Side-chain replacements in a minibinder against citrate lyase holo-[acyl-carrier protein] synthase

The target is citrate lyase holo-[acyl-carrier protein] synthase from Synergistota.

Target sequence: MKIKKSDIEKTLSEILSGREERVRTRDEHLSENVFACQVTLNIPGYPKRMPNDEKAVEKFVRTFIKKWGSDQFCEKRITNAAGVCLIGFFAGDLVDAQRAKEIAVSIEEWTSEGRIFDIDIIVPEKTISRSDLGLPSRTCLLCEKPAKECARDQSHSYKDLRTAIEKLIKNI

Starting binder sequence: HRRIRRIRRRFIFREFDDDSYKVVYVDETEYINEDDSGTSTSIETYYAAFYFDKDESMQFLGNEQGGNYDDWLSYLN

This is the structural model for those sequences.
Amino acid sequence: MKIKKSDIEKTLSEILSGREERVRTRDEHLSENVFACQVTLNIPGYPKRMPNDEKAVEKFVRTFIKKWGSDQFCEKRITNAAGVCLIGFFAGDLVDAQRAKEIAVSIEEWTSEGRIFDIDIIVPEKTISRSDLGLPSRTCLLCEKPAKECARDQSHSYKDLRTAIEKLIKNI
Amino acid sequence: HRRIRRIRRRFIFREFDDDSYKVVYVDETEYINEDDSGTSTSIETYYAAFYFDKDESMQFLGNEQGGNYDDWLSYLN
């Protein structure tokens, strides 16, 4: 049976609106001396929710805070069609934010569980990328290909990816 | 002072023989900018691209604030 375009439009509109809420929320708090650490789950397909997803995101926020060494002064939780999102706000300038991104990457790569998370470090004009720091691209959850390459090639079914993520969340 | 004059949001589809889709989202927001020297307009754009396979798997292919319309529509090819 063929997917209707109107159903695709509705789903995409809801997800895009959810992502816009994240942008509006963090832009209210960002400055030259405040960066955001935004933690989300890389859930393929729809819905963007899974059992225990909130607990998993909370754990990785706490892991970032522990490695960063100073507490967030504000936290915002946004759960919508784009999934669970926790945003922590930290004192620091661009140099601090770049160091924070190195920590975020280390957490994402530390264990198998870290691969299901995006830990984004955001300053007023941009999200700091791995390439900004000369760091390698993220690898696929199920194989060792770069994640973008694996997704582009559709190397794994949506069902396989969701099953793998559910097992990883269960073990957090 | 700026305010929104018009928002235009569109989804542009390409369907493939295997019942998969590529989709480009285009958001054009037109602003009216008013200050002591007068009134002007400006347009800000946002693009995003997605892929849906026949089994309802959705992939995010990328996005850009600003960017070139024709380049983004080439994702449909």

Every structure and every change in binding described here is computed, not measured.

The first candidate is Gln59→Met, in the binder's fourth strand, where glutamine rests against target Ala151 and hydrogen-bonds to its backbone. The replacement leaves predicted affinity about as it is, so the starting binder remains the parent sequence, the one on which the next candidate is built. Methionine lies against target Gln154, Ser157 and Tyr158 instead, and this packing may offset the lost hydrogen bond.

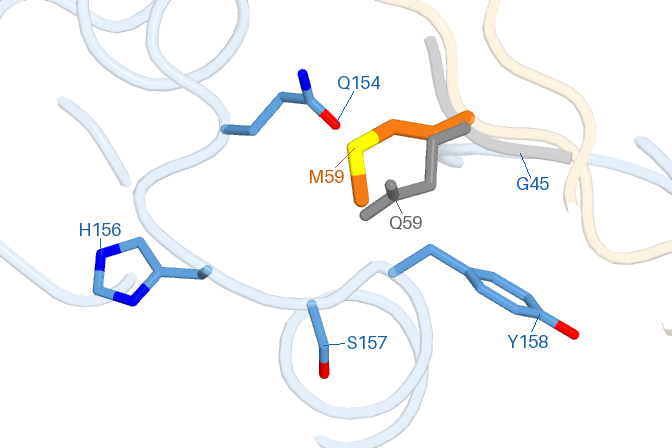
Gln59→Met, with the old side chain overlaid in gray on the new pose, the new one in orange, and target residues including Gln154, Ser157 and Tyr158 in blue. Here and below, any dashes link polar atoms that lie close in one sampled model; the text follows the consensus of the predictions, so the two can differ.

Next door, Phe60→Glu replaces a ring that has no consistent partner on the target. With this replacement, the binder is predicted to outbind the parent sequence by a wide margin, and Glu60 is carried forward. It forms a salt bridge with target Arg19, while binder Leu61 gains a backbone hydrogen bond with target Arg152 and binder Tyr21 reaches target Ile3. The charge pair probably helps anchor the fourth strand.

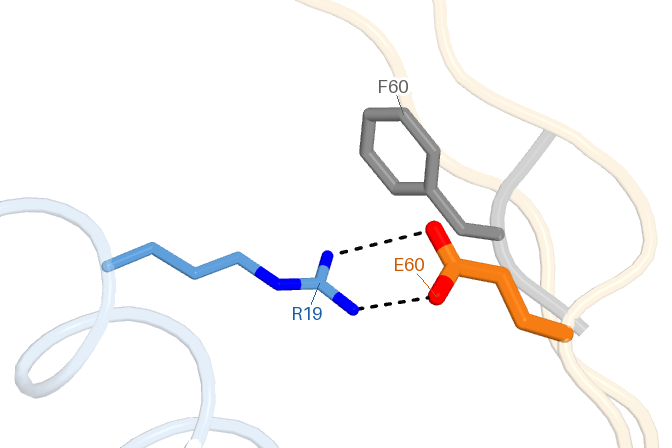
Phe60→Glu with target Arg19.

Glu56→Val alters a fourth-strand residue that leans on target Ile3. Predicted affinity falls sharply, and the parent sequence stands. Valine only grazes Ile3, and the backbone bond between binder Leu61 and target Arg152 disappears. A side chain that branches so close to the backbone may fit poorly here and shift the strand.

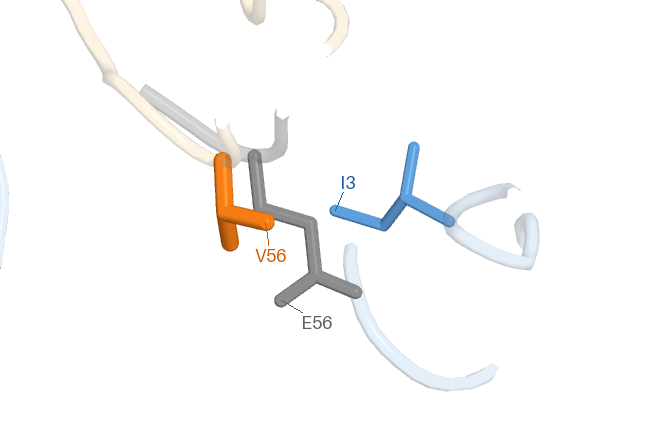
Glu56→Val with target Ile3.

In the first strand, Phe13→Val replaces a ring lying across Lys5, Ile8 and Glu9 of a target helix. Modelled affinity is severely compromised, so Phe13 stays. Valine keeps no regular contact with the target, apparently being too short to reach the helix. Binder Glu15 also switches from target Lys2 to Lys5, and binder Tyr21 and Gln59 lose their respective contacts with target Ile3 and Gln154.

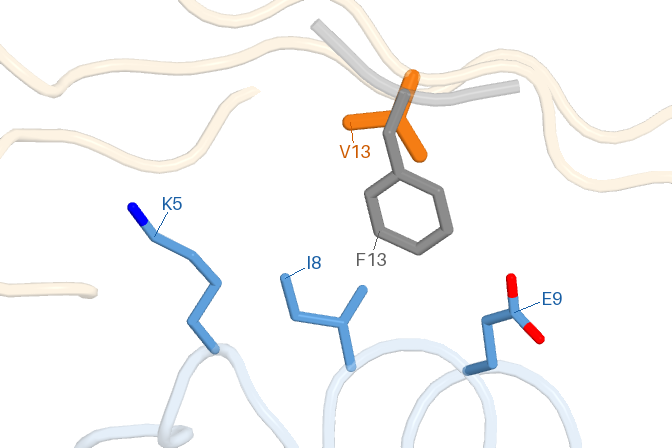
Phe13→Val with target Lys5, Ile8 and Glu9.

Phe13→Trp offers the same three target residues a larger ring. The predicted consequence is weakened binding, and the candidate is set aside. Tryptophan touches all three and adds a hydrogen bond to target Glu9, but binder Tyr21 loses target Ile3. The extra bulk may disturb neighbouring packing by more than the new bond repays.

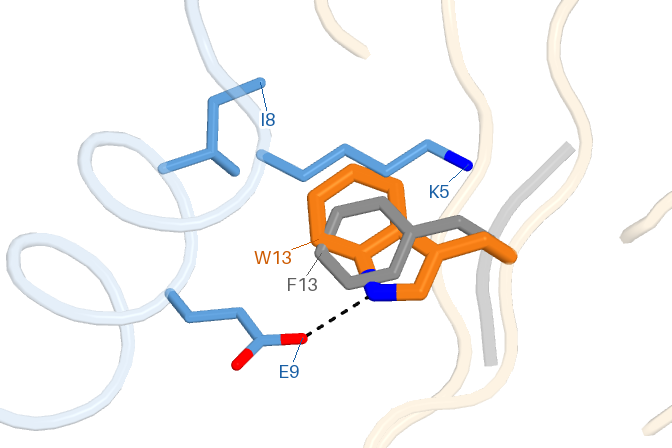
Phe13→Trp with target Lys5, Ile8 and Glu9.

Tyr25→Glu changes a second-strand residue whose ring covers target Leu16. The computed verdict is strongly detrimental, and Tyr25 is retained. The complex cannot be modelled reliably, so there are no new contacts to interpret. Plausibly, an acid is a poor partner for leucine and is also repelled by nearby target Glu20.

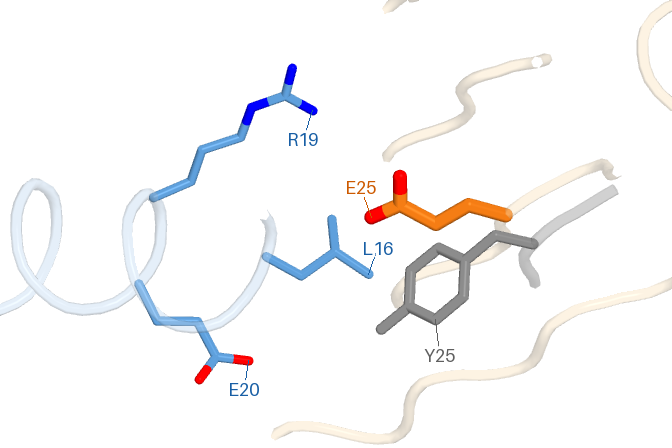
Tyr25→Glu with target Leu16, Arg19 and Glu20.

Glu56→Gly removes the side chain that sits against target Ile3. This improves predicted affinity, and Gly56 joins the parent sequence. Glycine itself hardly meets Ile3, but binder Lys54 now makes a backbone-to-backbone hydrogen bond with that residue. Glycine's small size and flexibility may let the two chains approach in a way that branched valine does not.

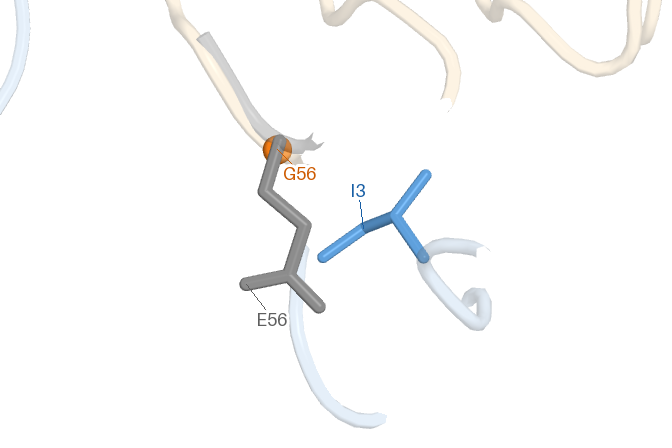
Glu56→Gly with target Ile3.

Tyr21→Trp enlarges a second-strand ring that contacts target Ile3, Lys5 and Ile8. With it, the binder is expected to track the parent sequence closely, and the replacement is not kept. Tryptophan holds Lys5 and Ile8 but gives up Ile3, so its larger surface seems to bring no net benefit.

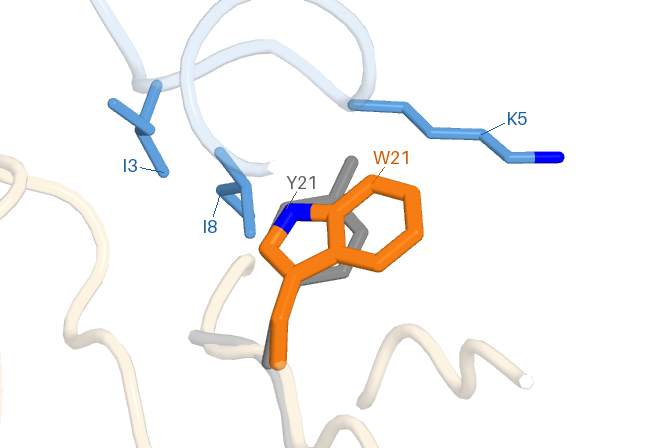
Tyr21→Trp with target Ile3, Lys5 and Ile8.

In the third strand, Tyr51→Phe takes the hydroxyl off a ring resting on target Gln154. Predicted affinity holds steady, and the parent sequence is unchanged. Phenylalanine makes the same contact, which suggests that the hydroxyl contributes little.

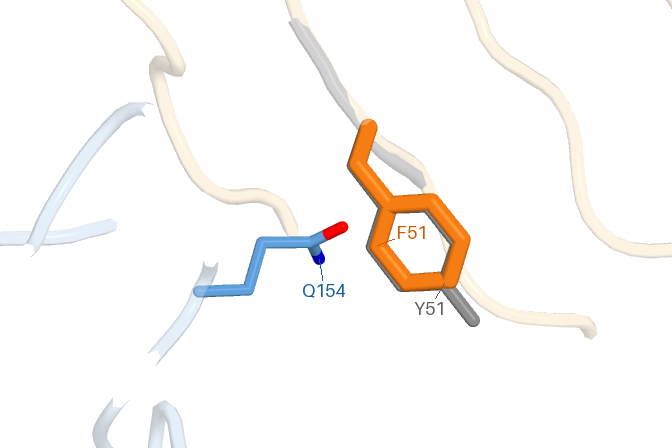
Tyr51→Phe with target Gln154.

Asp27→Lys reverses the charge of a second-strand residue that lies close to target Glu20, another acid. Computed affinity is improved, and Lys27 is carried forward. Lysine lies along Glu20 and forms a salt bridge with it. The likely benefit is twofold, since one replacement both removes a repulsion and supplies an attraction.

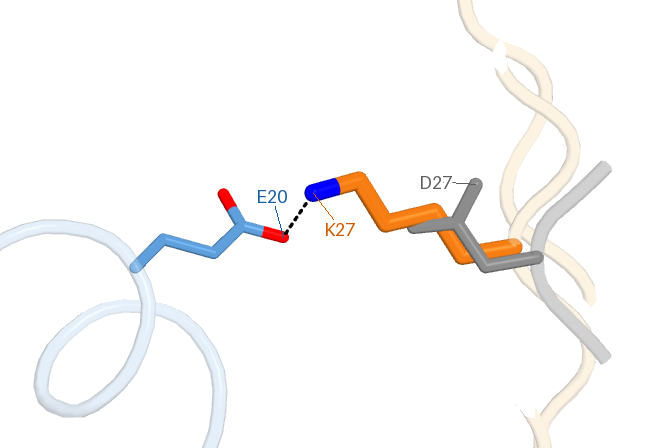
Asp27→Lys with target Glu20.

Asp19→Tyr, also in the second strand, replaces an acid that touches target Lys2 and pairs with its charge. The predicted result is preserved binding, and Asp19 stays. Tyrosine still contacts Lys2, but the salt bridges to it from binder positions 19 and 15 are both gone. Either these charge pairs are worth little or the ring's packing makes up for them.

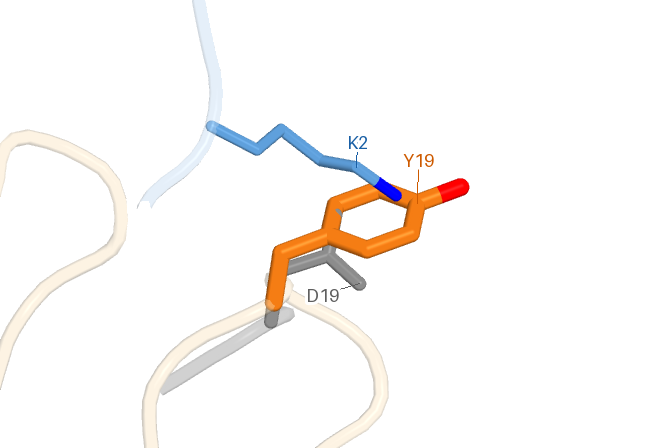
Asp19→Tyr with target Lys2.

Phe13→Asp puts a small acid in place of the ring spanning target Lys5, Ile8 and Glu9. The prediction finds it detrimental, so the parent sequence keeps phenylalanine. Aspartate forms a salt bridge with Lys5 but sits near the negative Glu9. Binder Tyr21 loses target Lys5, and binder Lys54 loses its backbone bond to target Ile3. One charge pair seemingly cannot stand in for a well-fitted nonpolar surface.

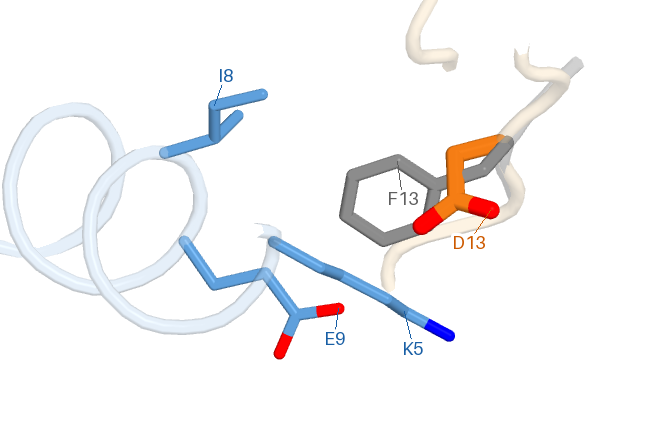
Phe13→Asp with target Lys5, Ile8 and Glu9.

Glu15→Gln neutralizes a first-strand residue that forms a salt bridge with target Lys2. This leaves modelled affinity essentially where it is, and Glu15 remains. Glutamine finds no lasting partner, so the bridge appears dispensable, as is common for charge pairs exposed to water.

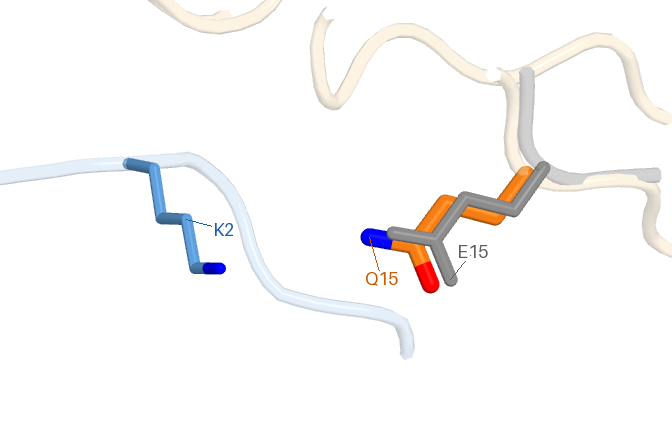
Glu15→Gln with target Lys2.

Tyr46→Phe trims a third-strand residue that only brushes target Leu16 and Arg19. The binder is predicted to keep pace with the parent sequence, which stays as it is. Phenylalanine retains just the faint contact with Leu16, consistent with a position at the margin of the interface.

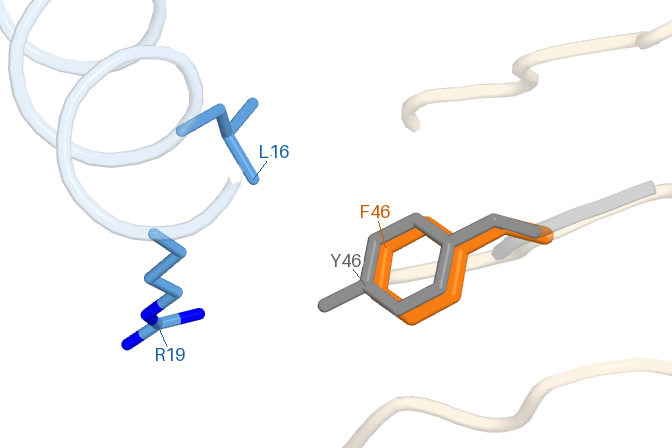
Tyr46→Phe with target Leu16 and Arg19.

Tyr25→Phe removes the hydroxyl from the ring over target Leu16. Computed affinity hardly moves, and tyrosine is kept. Phenylalanine covers Leu16 too. Read alongside the glutamate candidate, this suggests that the ring is what counts at position 25.

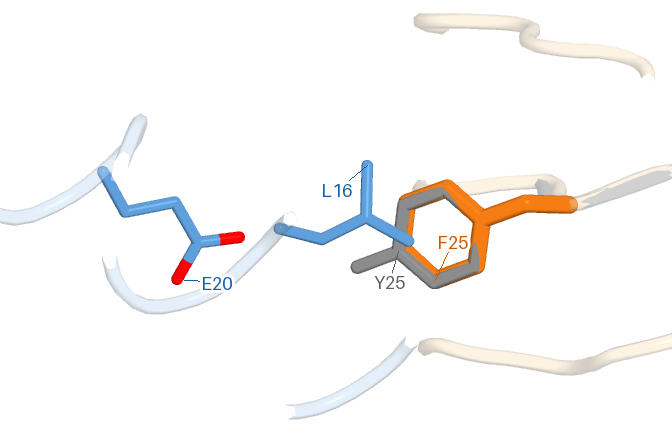
Tyr25→Phe with target Leu16 and Glu20.

Glu15→Asp shortens the acid paired with target Lys2. Predicted affinity is effectively unaltered, and the replacement is not adopted. Aspartate pairs with target Lys5 instead. Binder Tyr21 gains contact with target Lys2 and a hydrogen bond to the backbone of target Ile3, and binder Gln59 bonds to the backbone of target His156, while binder Lys54 loses its bond to Ile3. These exchanges appear to cancel out.

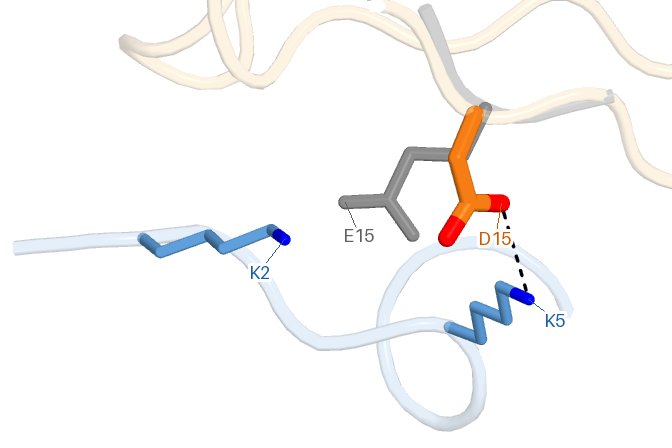
Glu15→Asp with target Lys2 and Lys5.

Gly56→Met introduces a long side chain where glycine scarcely reaches target Ile3. The modelled consequence is much the same binding, so Gly56 stays. Methionine contacts target Ile3, Asp7 and Ile8, and binder Met58 reaches target Ile15, but the backbone bond from binder Lys54 to Ile3 is lost. Packing probably compensates for that bond. Position 56 therefore need not be tiny, perhaps provided it avoids valine's early branching and glutamate's charge.

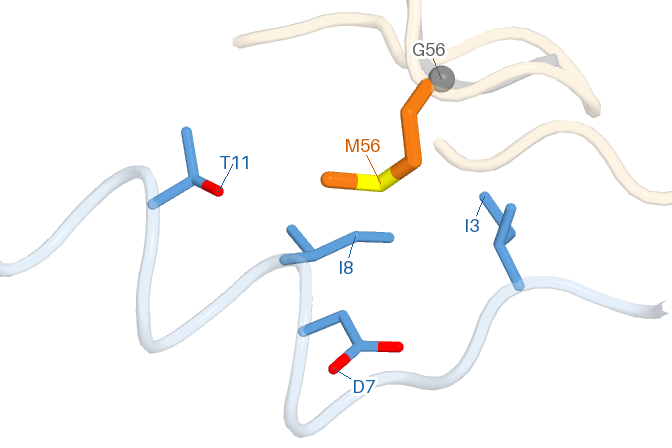
Gly56→Met with target Ile3, Asp7, Ile8 and Thr11.

Met58→Asp places a charge in the fourth strand, where methionine lies against Gly45 in a target loop. The predicted effect is highly detrimental, and Met58 is retained. Aspartate keeps that contact and adds a backbone bond with Gly45, a hydrogen bond to the backbone of target Tyr46 and a salt bridge with target Lys48. These gains do not explain the outcome. The cost may come from stripping water off the acid, and from the accompanying loss of the bond between binder Leu61 and target Arg152.

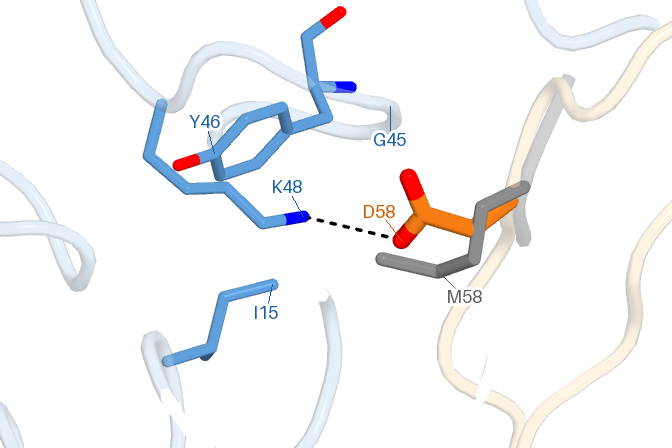
Met58→Asp with target Ile15, Gly45, Tyr46 and Lys48.

The best design overall carries Asp27→Lys + Glu56→Gly + Phe60→Glu. It is predicted to bind far better than the starting binder, and its interface is modelled with confidence.

Final binder sequence: HRRIRRIRRRFIFREFDDDSYKVVYVKETEYINEDDSGTSTSIETYYAAFYFDKDGSMQELGNEQGGNYDDWLSYLN

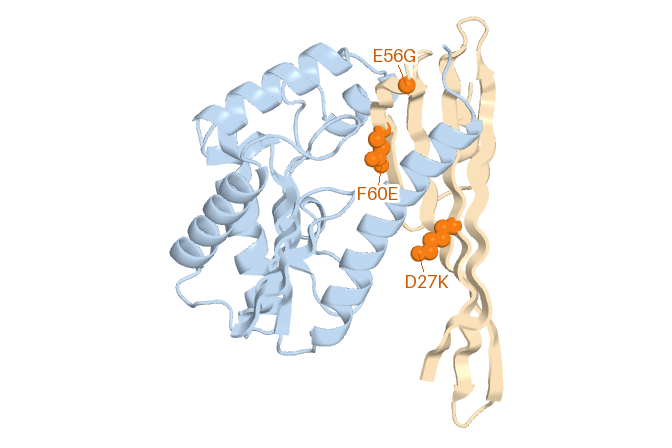
The whole final complex, with the target in pale blue, the binder in pale orange and the side chains that differ from the start as orange spheres.

The predictions favor a binder whose strands present a nonpolar face to the target helix bearing Ile8, Leu12 and Leu16. Binder position 13 does best with phenylalanine among the residues tried, and position 25 is served by either tyrosine or phenylalanine. Binder Phe11, Val23, Phe50 and Phe52 share this face but are untested, while position 21 accepts tyrosine or tryptophan.

Around that face, the predictions favor complementary charges, with binder Glu60 opposite target Arg19 and binder Lys27 opposite target Glu20. They also favor glycine or methionine at binder position 56 and methionine over aspartate at 58. Salt bridges to target Lys2 and the hydroxyls at binder positions 25, 46 and 51 seem to matter little. The choices to avoid are valine at 56, a smaller or larger residue at 13, and acids at 13, 25 or 58, even where they bring new polar contacts.